# A minibinder against divalent-cation tolerance protein CutA

The target was divalent-cation tolerance protein CutA.

Target sequence: MSDSEAVVILCTTPDEATAQELAAHVLGEKLAACATLLPGASSLYYWEGKLQQEYEVQMLLKSDRQHQQALLAYLKQHHPHQTPELLVLPVMTGDKDYLSWINASLN

Starting binder sequence: QPETLMEYFYRKVLENIERFDERQAVYILKYAQGQVPKSKRERRLQKAAIKALKRQIRERRAAAQ

The two are predicted to dock like this:
């Protein structure tokens, strides 16, 4: 059982401009406290039996369980892909000051 | 008239203005400054949001020292 309400949402985008736009909106609407953008991700998967490789930007969105549903809904609605990567990772534990900051930023 | 996505965004930024720290406000400001408004209402909201963000940044910097 985690000792925090914090979550990290994983979301990939096809380019940095898309990631920056989504980040600005979710920060401005206070759905996320922080957005970390990692360009240069390489995603490998099979499509119709052929190995595909896509270069993407990995977003790490720090939020909490109270805003999780609204954040996921925003990302899905405004993502350019029909089935975007949207995964929620509960934060098991972390630095108390950082976790408190996330909570204060969102609540 | 229904709100556009950008009008909603600016309104939410204005509603949350005092809750942004400096780094959050700087990031949102750069994004807002790069947008081309599609109507007079959107332009008015954009200008208000940019002004508020610049003030928030100044206040946060002053509070830091």
């Amino acid at each position: 059982m985690s000792d925090s309400e914090a979550v990290v949402i994983l979301c990939t985008t096809p380019d940095e401009a898309t990631a920056q736009e989504l980040a600005a909106h979710v920060l401005g609407e206070k759905l996320a406290a922080c957005a970390t953008l990692l360009p240069g991700a390489s995603s490998l998967y099979y499509w119709e039996g052929k190995l595909q490789q896509e270069y993407e930007v990995q977003m790490l969105l720090k939020s909490d369980r109270q805003h999780q549903q609204a954040l996921l809904a925003y990302l899905k609605q405004h993502h350019p892909h029909q089935t975007p990567e949207l995964l929620v990772l509960p934060v098991m534990t972390g630095d108390k000051d950082y976790l408190s900051w996330i909570n204060a930023s969102l609540n | 008239q229904p709100e556009t996505l950008m009008e909603y965004f600016y309104r939410k930024v204005l509603e949350n203005i005092e809750r942004f720290d400096e780094r959050q406000a700087v990031y949102i400001l750069k994004y807002a400054q790069g947008q081309v408004p599609k109507s007079k209402r959107e332009r008015r909201l954009q200008k208000a949001a940019i002004k508020a963000l610049k003030r928030q940044i100044r206040e946060r910097r002053a509070a830091a020292q």

All structures here were predicted, and every verdict on binding came from scoring those models, not from measurement.

## The first helix at the target's His25 and Lys30

The first step, F9I, was computed to be strongly unfavorable. Phe9, in the binder's first helix, had rested against the target's His25, and with isoleucine there the binder could not be placed reliably. A flat ring probably suited the histidine better than a shorter, β-branched side chain. The starting design remained the current lead.

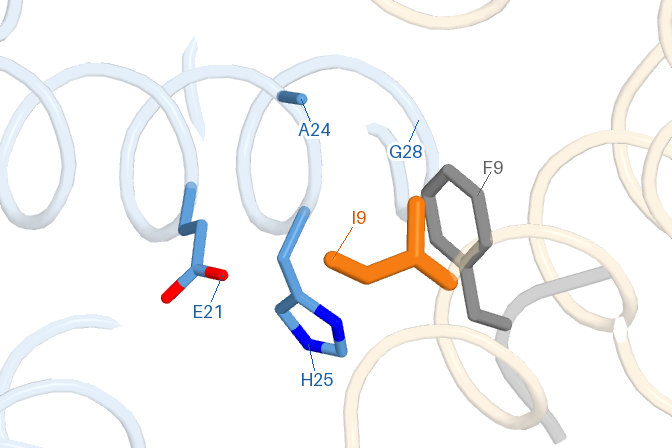
F9I is shown with the old side chain in gray, the new one in orange, and target residues Glu21, Ala24, His25 and Gly28 in blue. The close-ups each come from a single predicted structure, whose polar contacts are dashed; the description keeps to bonds found in a majority of the models.

N16R/R19I, farther along the same helix, was far inferior by the score. The binder's Asn16 had hydrogen-bonded to the target backbone at Gly28, and Arg19 had done so at Ser105 and Leu106. Both lay against the target's Lys30, which also bonded to the backbone of Arg19. The variant had no dependable binding mode. Isoleucine lacks side-chain hydrogen-bond donors and arginine is much longer than asparagine, so either mutation could have been responsible.

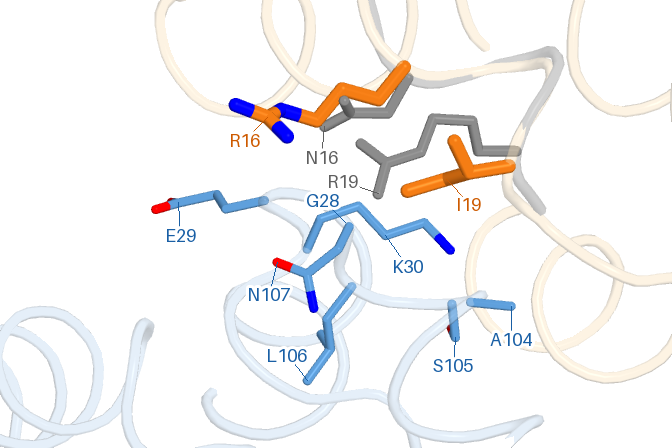
N16R/R19I is overlaid on the earlier pose, near target residues Gly28, Lys30, Ser105 and Leu106.

The next step, F9Y/R19N, was computed to be highly unfavorable, and the binder's position became uncertain. Tyrosine added a hydroxyl to the ring that had met the target's His25, while asparagine was probably too short to reach the target backbone as Arg19 had. The two effects could not be separated.

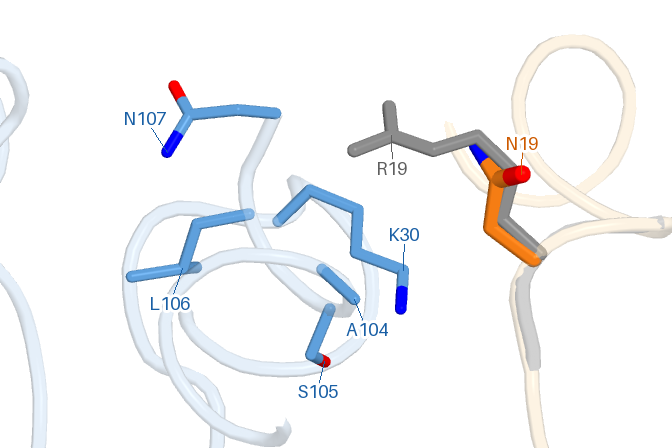
R19N is superimposed on the earlier pose, beside the target's Lys30 and Ala104 through Asn107.

## Aromatic side chains along the target helix

Y27F/Y31K, in the binder's second helix, proved far inferior by the score. Tyr27 had covered the target's Ala23, Ala24 and Leu27 and hydrogen-bonded to the backbone of Gln20. Tyr31 had lain across the target's Glu21, Ala24 and His25, with a hydrogen bond to the histidine. The pair removed a hydroxyl at one site and exchanged a ring for a flexible, charged chain at the other, and no credible complex emerged.

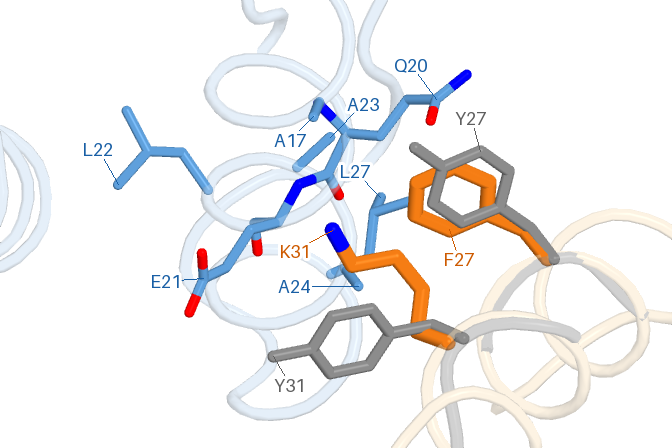
Y27F/Y31K is laid onto the earlier pose, with target residues including Gln20, Glu21, Ala23, Ala24 and Leu27.

Back in the first helix, F9N was computed to be very unfavorable. A small polar amide replaced the ring that had touched the target's His25, and the model gave no trustworthy placement. As with isoleucine, the loss of broad aromatic surface was a plausible cause.

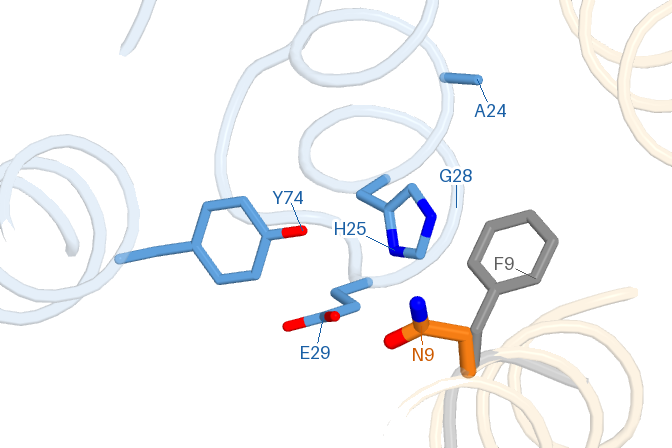
F9N appears among the target's Ala24, His25, Gly28, Glu29 and Tyr74.

Y27F on its own was superior by the score and became the current lead. Phenylalanine gave up the hydrogen bond to the target's Gln20 backbone, but it touched that residue and still covered Ala23, Ala24 and Leu27. On this largely nonpolar patch, the hydroxyl may not have repaid the cost of shedding its water. The result also pointed to Y31K as the damaging mutation in the earlier pair.

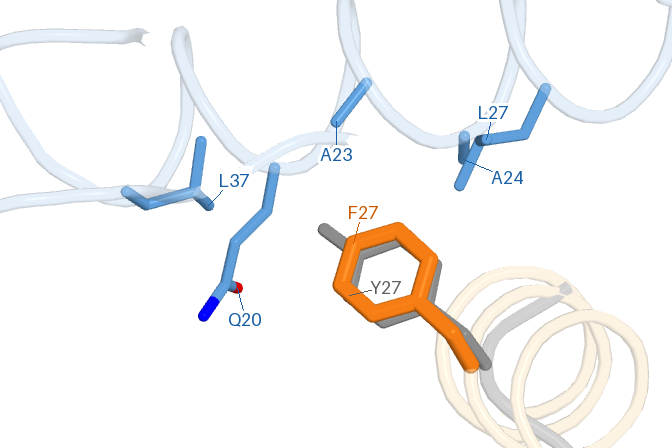
Y27F is shown with target residues Gln20, Ala23, Ala24, Leu27 and Leu37.

Against this new lead, F9L/Q24Y was computed to be strongly unfavorable. The binder's Phe9 had contacted the target's Ala24 and His25, while Gln24, in the second helix, had hydrogen-bonded to the target's Lys30, Ser105 and Ala33 backbone. The variant found no well-defined position. Leucine lacks the ring, and a bulky tyrosine could hardly reproduce the bonds of an amide that both donates and accepts, so either might have been at fault.

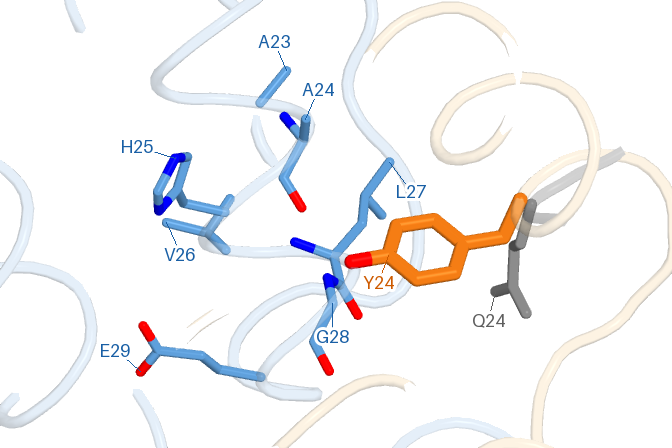
Q24Y is overlaid on the earlier pose, alongside target residues Ala23 through Glu29.

I28L left the score essentially level and was not kept at this step. In the second helix, isoleucine had leaned on the target's Leu27, whereas leucine met Ala24 and Gly28. Elsewhere, the binder's Tyr8 gained a hydrogen bond to the target's Glu29, and its Asp21 and Tyr31 gained packing against the target's Trp101 and Gln20, respectively. The added contacts brought no clear gain in predicted binding.

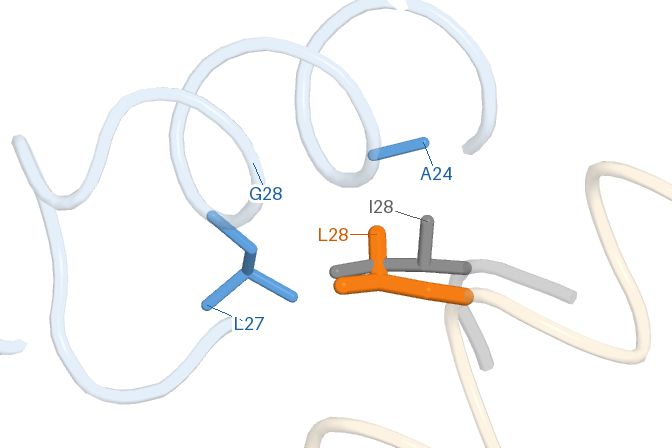
I28L is drawn with the target's Ala24, Leu27 and Gly28.

R19N/Y31W was far inferior by the score, and no reliable complex was modelled. One mutation shortened the side chain that had reached the target backbone at Ser105 and Leu106. The other enlarged the ring over the target's Glu21, Ala24 and His25 and removed the hydroxyl available to the histidine. Every variant lacking Arg19 had fared badly, but each had carried a second mutation.

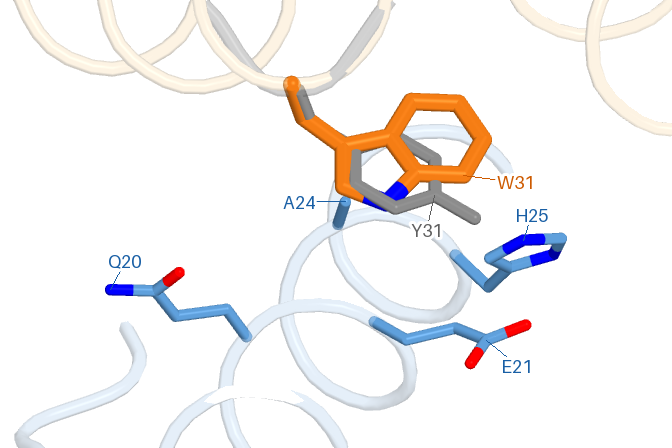
Y31W is superimposed on the earlier pose, next to target residues Gln20, Glu21, Ala24 and His25.

## The amino-terminal region and the connecting loop

V13A, in the first helix, was computed to be unfavorable. Valine had only grazed the target's Gly28 in the current lead, and alanine did the same, so the contacts did not explain the decline. Valine may have supported the binder's own fold.

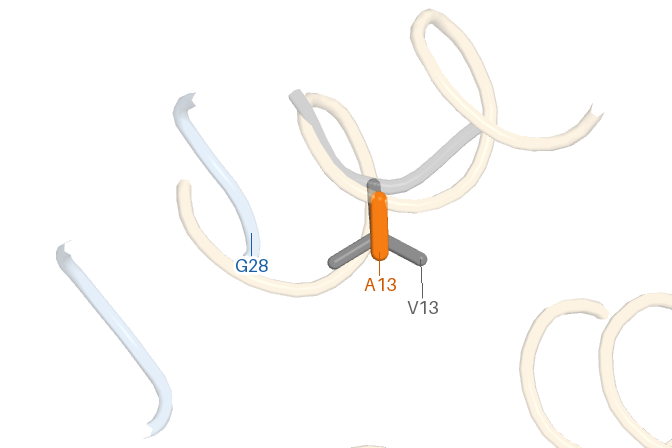
V13A is shown near the target's Gly28.

Q1V made no appreciable difference to the score, and the current lead stood. Neither glutamine nor valine kept a lasting contact with the target from this position at the tip of the binder chain.

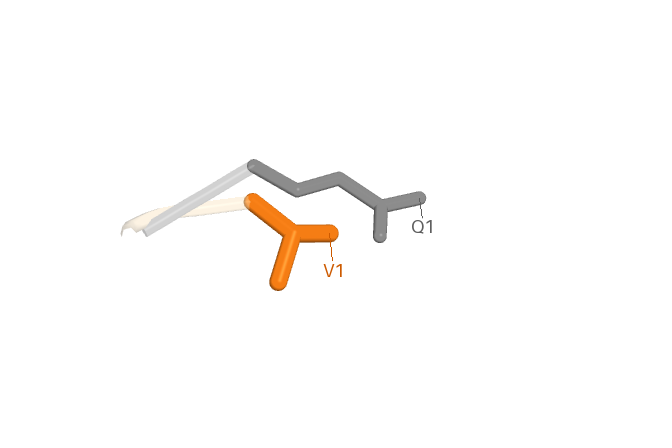
Q1V is shown with no target residue close enough to draw.

P2K/D21N was inferior by the score. Binder position 2 had no persistent target contact before or after. Asp21, in the loop between the helices, had hydrogen-bonded to the target's Trp101, whereas asparagine only brushed it, and the binder's Arg19 lost its bond to the target's Ser105 backbone. A carboxylate generally accepts a bond from an indole NH more readily than an amide does, which made D21N the likelier cause, although it was never tested alone.

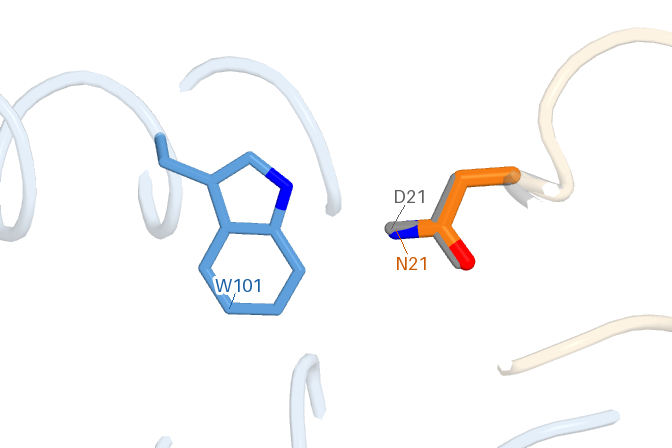
D21N appears beside the target's Trp101.

The following step, L5A, was computed to be unfavorable. Early in the first helix, Leu5 had spanned the target's His25 and His78, but alanine scarcely reached His25. The binder's Val13 settled more closely against the target's Gly28, apparently without making up for the lost nonpolar surface.

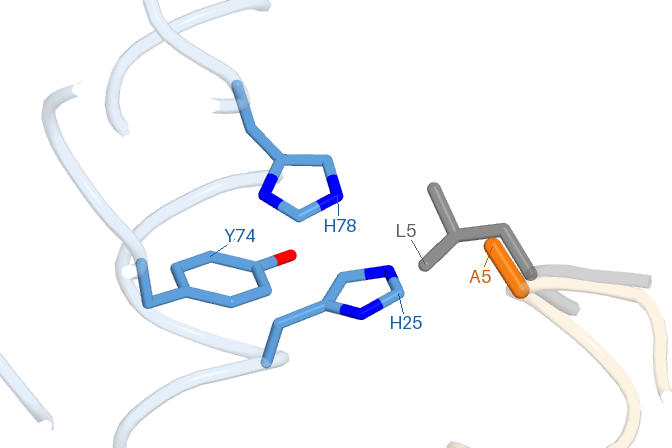
L5A is drawn with target residues His25, Tyr74 and His78.

F20L, in the connecting loop, was far inferior by the score. Phe20 had lain over the target's Gly28 and Lys30, and with leucine the binder had no convincing placement. Glycine leaves its backbone exposed and lysine offers a long hydrocarbon stem, so a broad ring probably covered them in a way leucine could not. The current lead still carried only Y27F.

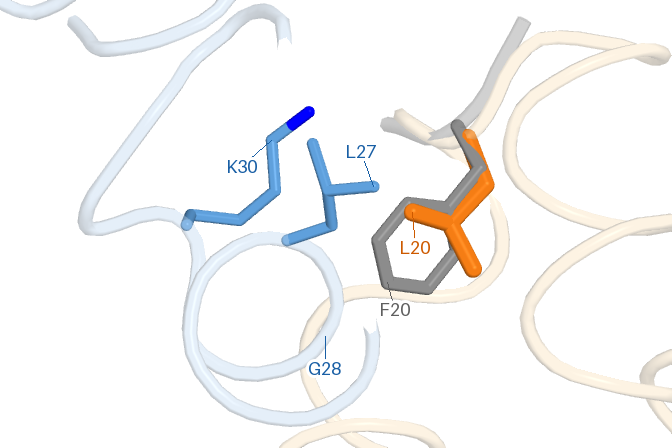
F20L is shown with the target's Leu27, Gly28 and Lys30.

## The target surface from Ala23 to Glu29

Y8R/I28L was computed to be favorable, and both mutations entered the current lead. In the first helix, Tyr8 had rested against the target's Glu29, whereas arginine formed a salt bridge with it. At binder position 28, contact again shifted from the target's Leu27 to Ala24 and Gly28. Because I28L alone had been neutral on the same lead, the gain most likely came from the new charge pair, though it may have depended on having the leucine too.

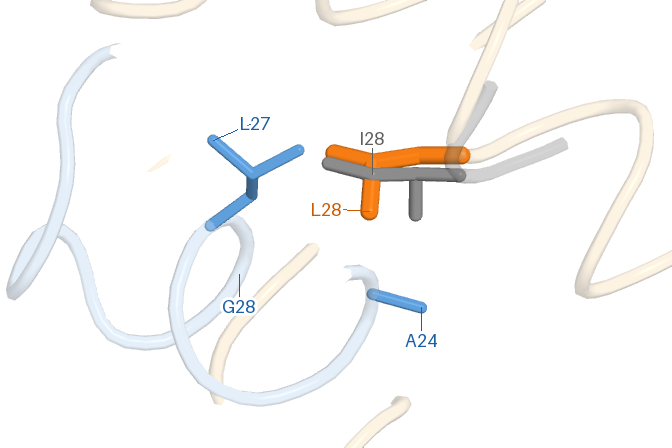
I28L appears with target residues Ala24, Leu27 and Gly28.

F27W was inferior by the score and was discarded. Tryptophan kept the contacts with the target's Ala23, Ala24 and Leu27 and also reached Gln20, but the binder's Leu28 lost its packing against the target's Gly28. The larger ring may have nudged its neighbor out of place. Of the three aromatic residues tried at this position, the smallest and least polar fared best.

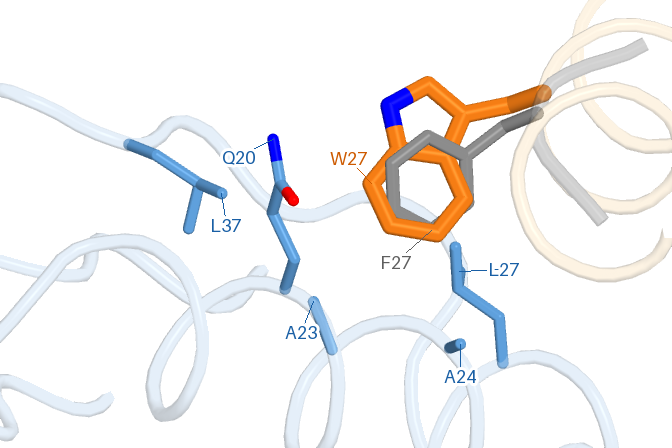
F27W is drawn among the target's Gln20, Ala23, Ala24, Leu27 and Leu37.

## The interface as a whole

The best design carried Y8R/Y27F/I28L. It was far superior to the starting design by the score, and its interface was predicted with confidence.

Final binder sequence: QPETLMERFYRKVLENIERFDERQAVFLLKYAQGQVPKSKRERRLQKAAIKALKRQIRERRAAAQ

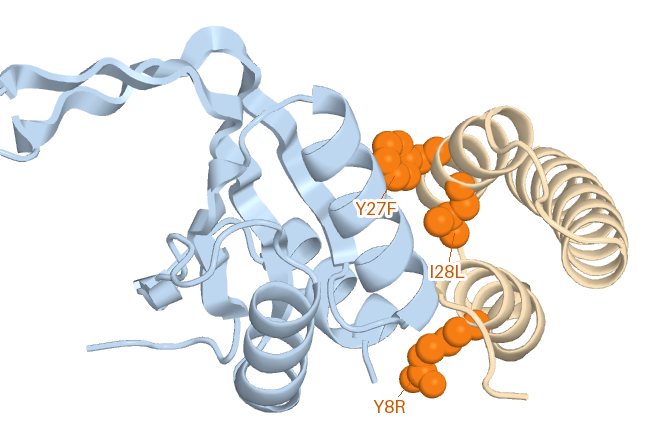
The final complex is shown with the target in pale blue, the binder in pale orange, and the side chains that differ from the start as orange spheres.

The predictions favored a binder that covered the target's helical surface from Glu21 to Gly28 with closely fitting rings: Phe9 on Ala24 and His25, Phe20 on Gly28 and the adjoining Lys30, and Phe27 on Ala23, Ala24 and Leu27. Paired mutations suggested keeping the binder's Tyr31 as well, with its hydrogen bond to the target's His25. Around these rings, the binder's Leu5 and Val13 were preferred to alanine, and position 28 accepted either isoleucine or leucine.

Among polar contacts, the models favored arginine at binder position 8, opposite the target's Glu29. They also supported retaining the binder's Asn16, Arg19 and Gln24 for hydrogen bonds to the target backbone, and Asp21 for the target's Trp101, although these four were changed only in pairs. The clearest predicted liabilities were removing the ring at binder position 9 or 20, enlarging it to tryptophan at 27, and trimming position 5 or 13 to alanine.